How does a binder hold a surface where greasy side chains lie among charged ones? It has to cover the hydrocarbon while leaving the polar groups with partners or with water. That was the problem posed by this site on a DUF523 domain-containing protein from Ellagibacter, and the binder was a nanobody.

Target: MRIAVSACLLGETCRYDGRSKPCARVQELVALGHELVPICPEVTGGLPTPRTPCEIVRAPRMKGKKAHTANEHSWTILDASGADRTAAYARGAQAELARAKEAGCELAILKAKSPSCGSGEVYDGTFSGTLVPGWGIAAAAFRDAGIAVIDETADFSRLANG

Starting nanobody: QVQLQESGGGLVQAGGSLRLSCAASERISSFKVVGWFRQGPGKEREFAAAILIKFDVTYYADSVKGRFTISRDNDKNTVYLQMNSLKPDDTAVYYCAAVSSIQGGPRPEEDDVDYWGQGTQVTVSS

In silico complex, binder last:
Amino acid sequence: MRIAVSACLLGETCRYDGRSKPCARVQELVALGHELVPICPEVTGGLPTPRTPCEIVRAPRMKGKKAHTANEHSWTILDASGADRTAAYARGAQAELARAKEAGCELAILKAKSPSCGSGEVYDGTFSGTLVPGWGIAAAAFRDAGIAVIDETADFSRLANG
Amino acid sequence: QVQLQESGGGLVQAGGSLRLSCAASERISSFKVVGWFRQGPGKEREFAAAILIKFDVTYYADSVKGRFTISRDNDKNTVYLQMNSLKPDDTAVYYCAAVSSIQGGPRPEEDDVDYWGQGTQVTVSS
Repeated sequence: MRIAVSACLLGETCRYDGRSKPCARVQELVALGHELVPICPEVTGGLPTPRTPCEIVRAPRMKGKKAHTANEHSWTILDASGADRTAAYARGAQAELARAKEAGCELAILKAKSPSCGSGEVYDGTFSGTLVPGWGIAAAAFRDAGIAVIDETADFSRLANG
Repeated sequence: QVQLQESGGGLVQAGGSLRLSCAASERISSFKVVGWFRQGPGKEREFAAAILIKFDVTYYADSVKGRFTISRDNDKNTVYLQMNSLKPDDTAVYYCAAVSSIQGGPRPEEDDVDYWGQGTQVTVSS
């Protein structure tokens, strides 16, 4: 199977702090015959390594509704100094989605909680360590294109050889 | 009309085990995600476990990770929740939930659920 993977999970030092988050369970998928396509939407969108960390800033919630995802265009990306990184995030997400589609990826394993790659939870835009329901910009783009998105906290030990 | 029927609930002592079953009226492969939510006394319904059907990928709430195991039997159109090392805090009504759309993640929020079972009571005595 062809699987898009956050590059930091494969040991690439592309995180905002210049580090990686290697995950042995992800790396072992190659031995099972899977083909991994590394992505880093923030770097692909033109952001440097290292860089000031970013969070998603959403429009105020309407009463009785969930927080909107990135694909509803009611969001901006600010770094901790207040600089707007929205265009870089959007550009990187679309470029990495296009690469994943061209490669025939059916699944994406994206880094949990990331403003680009988080699925189901992201930081709330206050830089306080507070998590809220939501999706990173690239993760939402992958989901909306019909590519299933999981993170490294899932149990994927039973993935079939593809 | 999709129907989900839970069974296997009951009373058990702390440290004990139960296995819940969720029988579906359709083939499990017609769903994207099947999972379990639970609602304890005076609490909101919360996610417990889910399986992403196509890929056999599983997720667990932190409160149950390592103790609960979700699995499936395609031939019986059934999803199971094996619950071990039960604690009084696990006392709840357990609901089977199915998601047929591609919206949301493999760990569904309550609003993403398309079909609910009626629930089965699990009571863990101290």

Every structure and every effect on binding here came from computation, not experiment. Residues are numbered sequentially along each chain, with no antibody scheme.

At the start, the binder's CDR2 made most of the contacts. Its Phe55, Val57 and Tyr59 covered a patch including target Leu107, Ala148 and Ile150, while its Asp56 paired with target Arg158. In CDR3, Pro106 lay against target Val149 and Ile150, and Arg107 formed a salt bridge with target Glu121. Each round changed the template, meaning the best binder so far.

## Round 1: Positions 111 and 112

The Asp111→Ser + Asp112→Ser variant was predicted to bind as strongly as the template. Neither CDR3 position held a steady target contact, before or after. Removing both charges, and losing the Arg107 bridge along the way, apparently mattered little. The template stayed.

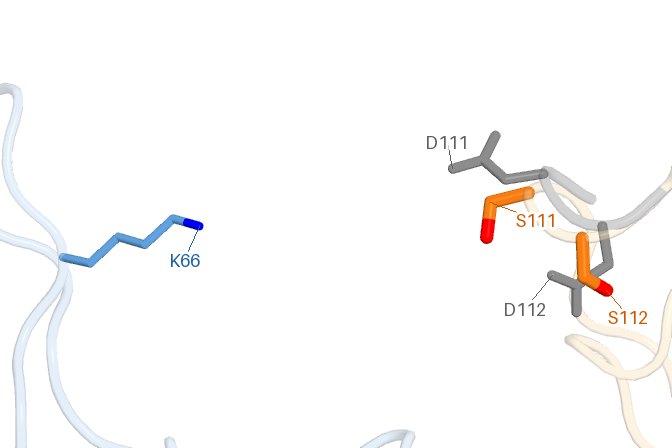
Asp111→Ser + Asp112→Ser near target Lys66, with old side chains gray, new ones orange and target residues blue. Each close-up shows one of several predicted models, with close polar atoms joined by dashes; the discussion ignores those that don't recur across predictions.

## Round 2: Positions 103 and 112

Gln103→Ile + Asp112→Phe came out ahead in the prediction and became the template. Gln103 had lacked a steady partner, but isoleucine settled against target Arg143, and neighboring Ile102 reached target Ala148. Phe112 made no steady contact, and the Arg107 bridge disappeared. Added nonpolar contact may have helped, though neither change could be credited alone.

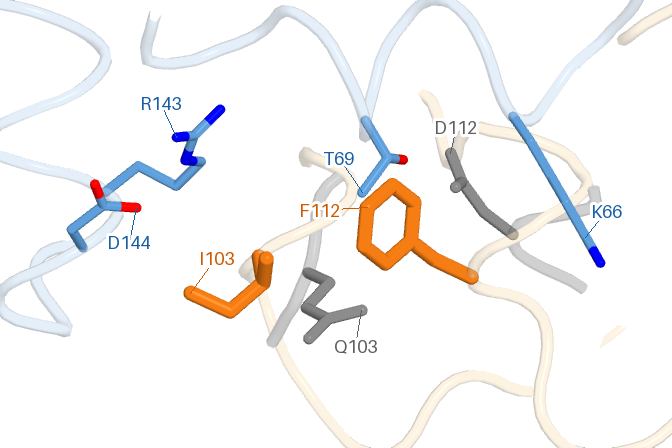
Gln103→Ile + Asp112→Phe with target Lys66, Thr69, Arg143 and Asp144.

## Round 3: Positions 59 and 112

Tyr59→Leu + Phe112→Leu performed worse than the template in the model. Tyrosine had covered target Ile150, Asp151 and Ala154 and hydrogen-bonded to Asp151, backbone included. Leucine kept only Ala154, while position 112 still had no steady partner. The pose shifted, and the previous round's new contacts vanished. Losing tyrosine's reach and hydroxyl plausibly contributed.

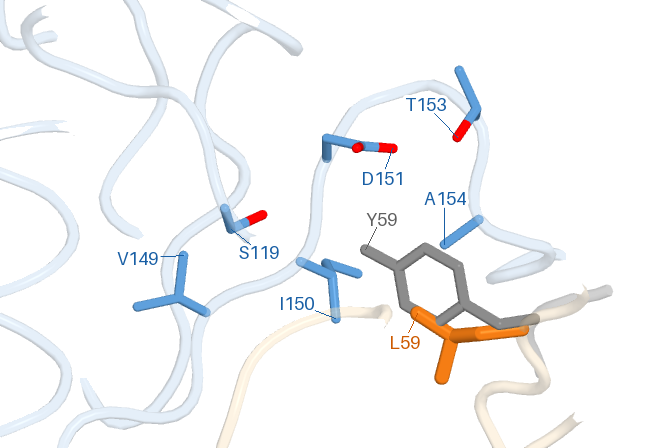
Tyr59→Leu with target Ile150, Asp151 and Ala154.

## Round 4: Position 105

Gly105→Ile was expected to bind less avidly than the template. Both residues merely grazed target Trp135. The binder gained a backbone hydrogen bond from Gly104 to target Val149 and regained the Arg107 bridge, but Ile102 and Ile103 let go of target Ala148 and Arg143. A branched side chain may have forced the loop to rearrange.

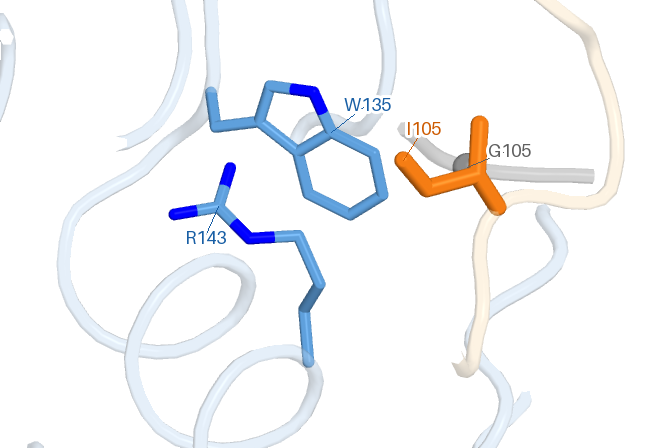
Gly105→Ile with target Trp135 and Arg143.

## Round 5: Positions 55 and 105

The Phe55→Leu + Gly105→Ser variant was computed to bind far less strongly. The phenyl ring had spanned target Met1, Glu106, Leu107, Ala148 and Leu159, whereas leucine reached only Leu159. Ser105 leaned on target Trp135 and the Arg107 bridge returned, but Tyr59 lost its bond to the target Asp151 backbone. The uncovered hydrophobic patch was the likeliest cost, although the serine could share the blame.

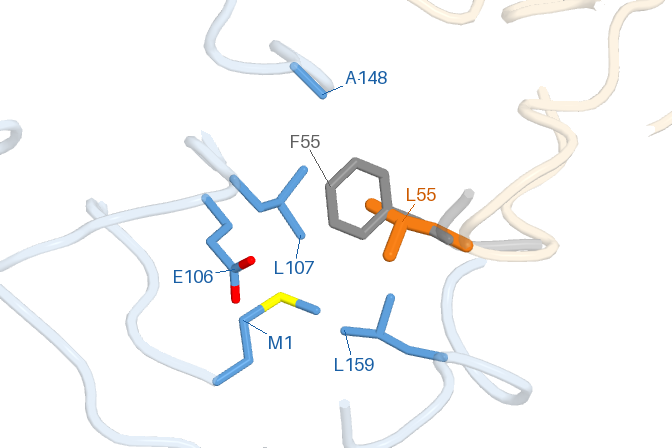
Phe55→Leu with target Met1, Glu106, Leu107, Ala148 and Leu159.

## Round 6: Positions 59 and 104

Tyr59→Phe + Gly104→Ser fell behind the template in the prediction. Phenylalanine kept target Ile150 and Ala154 but, lacking a hydroxyl, lost the hydrogen bonds to Asp151. Ser104 only brushed target Trp135, as glycine had, and the Arg107 bridge reappeared. This again suggested a role for the hydroxyl, without isolating it.

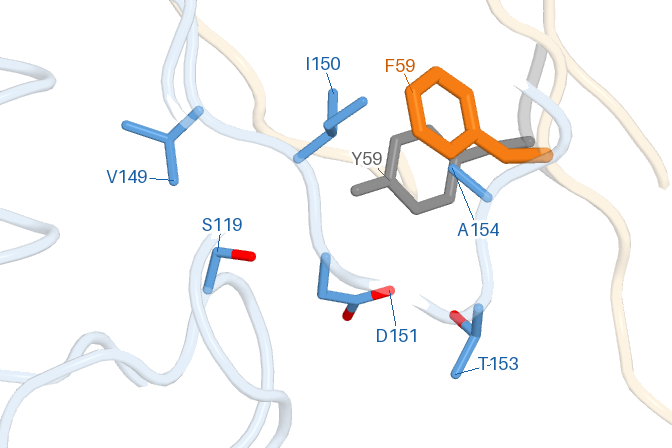
Tyr59→Phe with target Ile150, Asp151 and Ala154.

## Round 7: Position 112

Phe112→Gln performed worse in the model. Neither side chain touched the target steadily, yet Ile102 and Ile103 lost their hold on target Ala148 and Arg143. Perhaps the ring supported the shape of CDR3, since direct contacts offered no explanation.

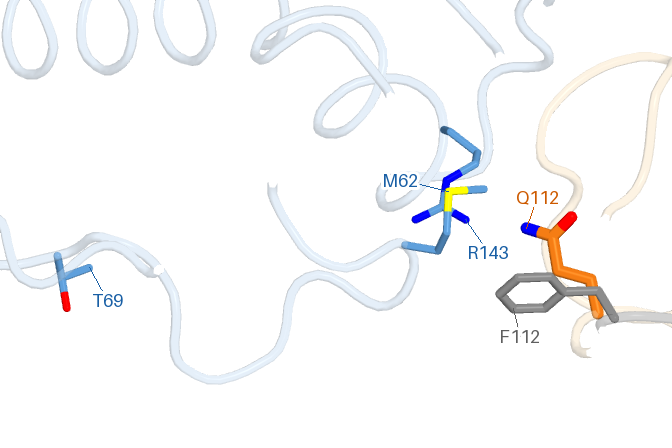
Phe112→Gln with target Met62, Thr69 and Arg143.

## Round 8: Position 102

Ile102→Asn was expected to bind more avidly and was carried forward. Isoleucine had rested on target Gly146, Ile147 and Ala148, while asparagine lay against target Arg143. New backbone hydrogen bonds joined binder Ile103 to target Trp135 and framework Ile70 to target Arg158. A polar amide probably suited the arginine's surroundings and let the loop sit differently.

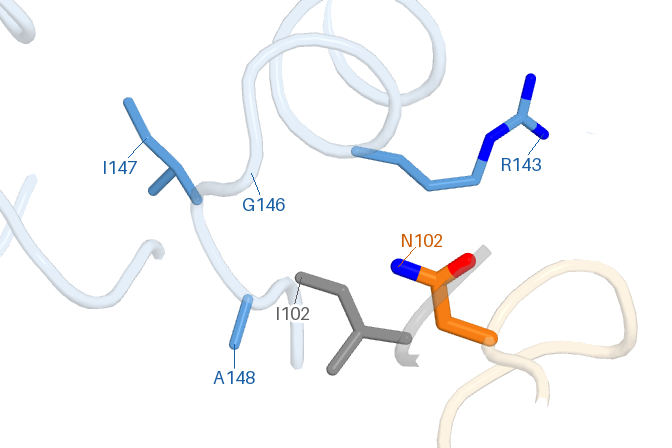
Ile102→Asn with target Arg143, Gly146, Ile147 and Ala148.

## Round 9: Positions 55 and 103

The Phe55→Val + Ile103→Ser variant was predicted to bind far less strongly, and the model could not place it reliably. In the template, Phe55 covered its hydrophobic patch and Ile103 now lay against target His68 and Thr69. Shrinking both presumably removed too much nonpolar surface, but their shares could not be separated.

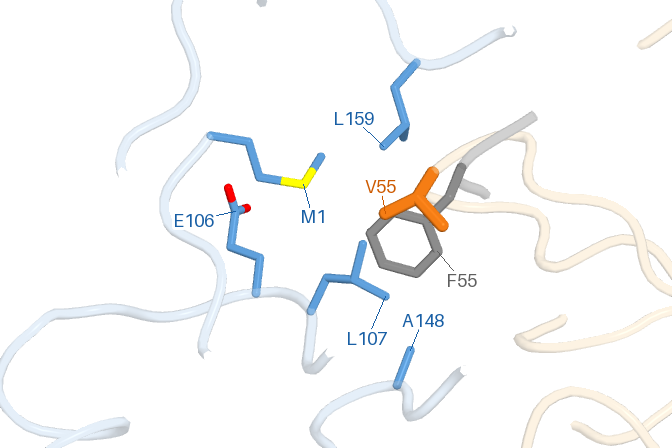
Phe55→Val with target Met1, Glu106, Leu107, Ala148 and Leu159.

## Round 10: Position 58

Thr58→Tyr came out behind in the calculation. Tyrosine kept threonine's backbone hydrogen bond to target Asp155, added contact with Asp155 and Arg158, and hydrogen-bonded to the arginine. Binder Glu109 also bonded to target Trp135. However, the three contacts just described as gains from Ile102→Asn disappeared. The ring may have competed with framework Ile70 for target Arg158, so that local gains cost more elsewhere.

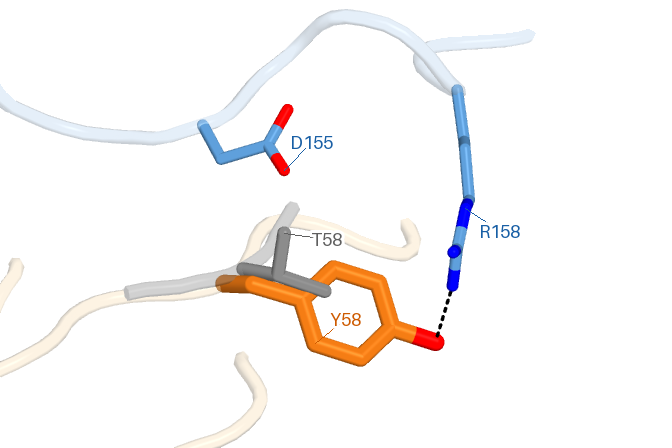
Thr58→Tyr with target Asp155 and Arg158.

## Round 11: Position 106

Pro106→Phe performed worse in the model. Proline had sat against target Ile150, but the larger ring only skimmed Val149 and Asp151. The binder's Asn102 contact and the backbone bonds from Ile70 and Ile103 were lost too. Proline's compact, rigid ring likely fitted this spot better.

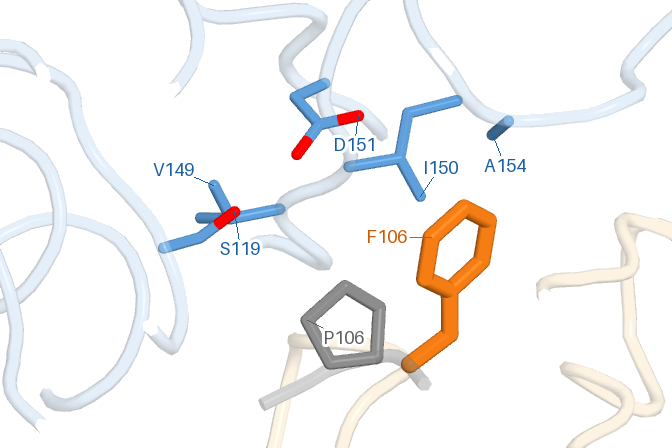
Pro106→Phe with target Val149, Ile150 and Asp151.

## Round 12: Position 112

Phe112→Val was expected to bind less avidly. In this template the ring lay against target Lys65 and His68, where it could meet a hydrocarbon stem and another ring. Valine reached neither, and the same Ile70, Asn102 and Ile103 contacts went. Hydrophobicity without that size seemed insufficient.

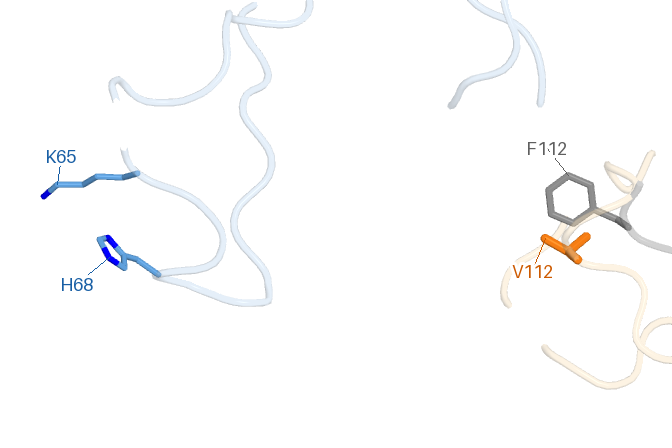
Phe112→Val with target Lys65 and His68.

## Round 13: Position 103

The Ile103→Asn variant was computed to bind less strongly. Isoleucine had met target His68 and Thr69, with its backbone bonded to Trp135. Asparagine only grazed target Arg143 and Asp144, and the binder's Ile70 and Asn102 contacts lapsed. The swap that helped at position 102 hurt next door, perhaps because nonpolar bulk here helped seat the loop.

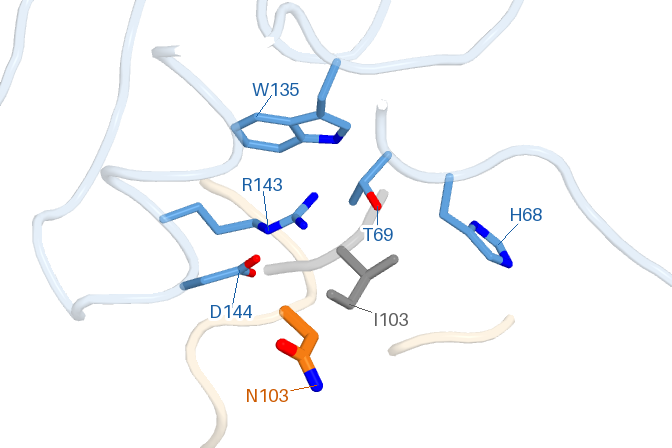
Ile103→Asn with target His68, Thr69, Trp135, Arg143 and Asp144.

## Round 14: Position 109

Glu109→His came out ahead in the prediction and became the template. Neither CDR3 residue made a steady target contact. Removing a negative charge might have helped, but the contacts did not explain the gain.

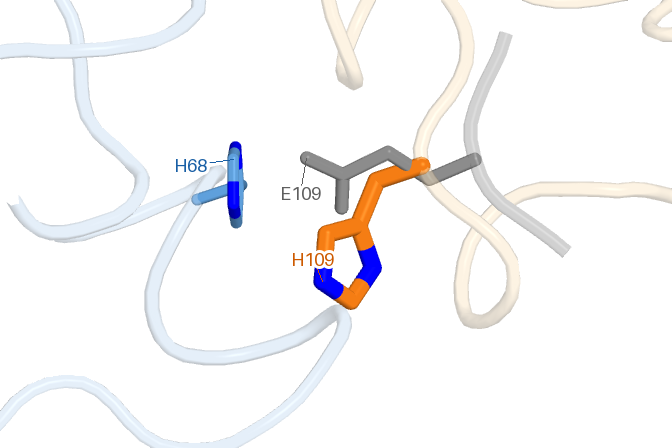
Glu109→His near target His68.

## Round 15: Position 105

Gly105→Ser performed worse in the model. Glycine had skimmed target Gly120 and Trp135, while serine pressed against the tryptophan. Binder Pro106 traded target Ser119 for Trp135, His109 reached target Pro133, and Asn102 left target Arg143. As with isoleucine, adding a side chain here seemed to disturb the loop.

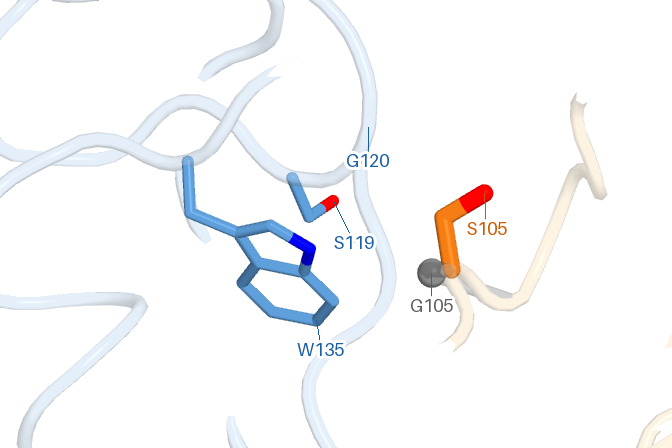
Gly105→Ser with target Ser119, Gly120 and Trp135.

## Round 16: Positions 103 and 105

Ile103→Gln + Gly105→Ser was expected to bind less avidly. Glutamine kept the backbone bond to target Trp135 and added a hydrogen bond to target Arg143, while serine again met Trp135. The binder lost its Ile70 bond, its Asn102 contact and Pro106's contact with target Ser119. Since serine alone had already been unfavorable, glutamine's own effect remained unclear.

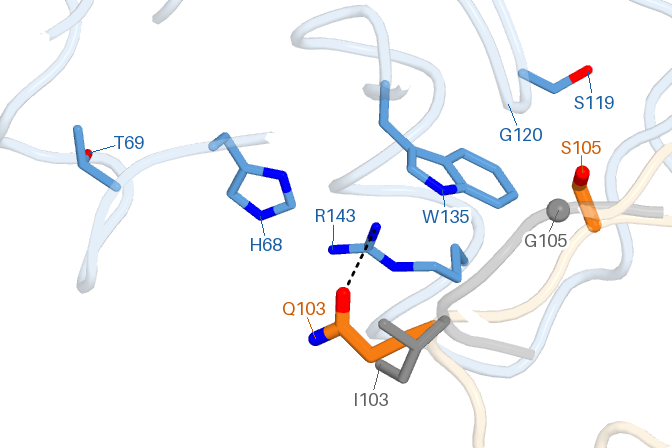
Ile103→Gln + Gly105→Ser with target His68, Thr69, Trp135 and Arg143.

## What this target wants

The best design came from round 14 and carried Ile102→Asn + Gln103→Ile + Glu109→His + Asp112→Phe. It had a confidently modelled interface and was predicted to bind far better than the starting nanobody.

Final nanobody: QVQLQESGGGLVQAGGSLRLSCAASERISSFKVVGWFRQGPGKEREFAAAILIKFDVTYYADSVKGRFTISRDNDKNTVYLQMNSLKPDDTAVYYCAAVSSNIGGPRPHEDFVDYWGQGTQVTVSS

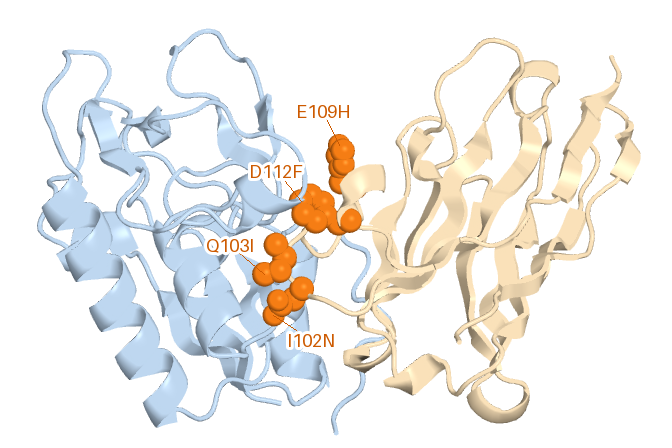
The whole final complex, with the target pale blue, the binder pale orange and side chains that differ from the start as orange spheres.

The predictions favored keeping the binder's CDR2 intact: a broad aromatic ring at 55 over target Leu107, Ala148 and Leu159, and tyrosine at 59 bonding to target Asp151, although neither was changed alone. Between them, Asp56 paired with target Arg158, Val57 covered target Ile150 and Phe156, and Thr58 bonded to the target Asp155 backbone.

In CDR3 they favored polar asparagine at 102 beside target Arg143, nonpolar isoleucine at 103 with its backbone bonded to target Trp135, glycine at 105, and proline at 106 against target Ser119 and Ile150. They also preferred histidine at 109, for unclear reasons, and phenylalanine at 112 against target Gly64 and Lys65.

They argued against shrinking the aromatic residues, putting large rings at 58 or 106, and adding a side chain at 105. The salt bridge from binder Arg107 appeared dispensable, and new hydrogen bonds did not pay when they displaced contacts elsewhere.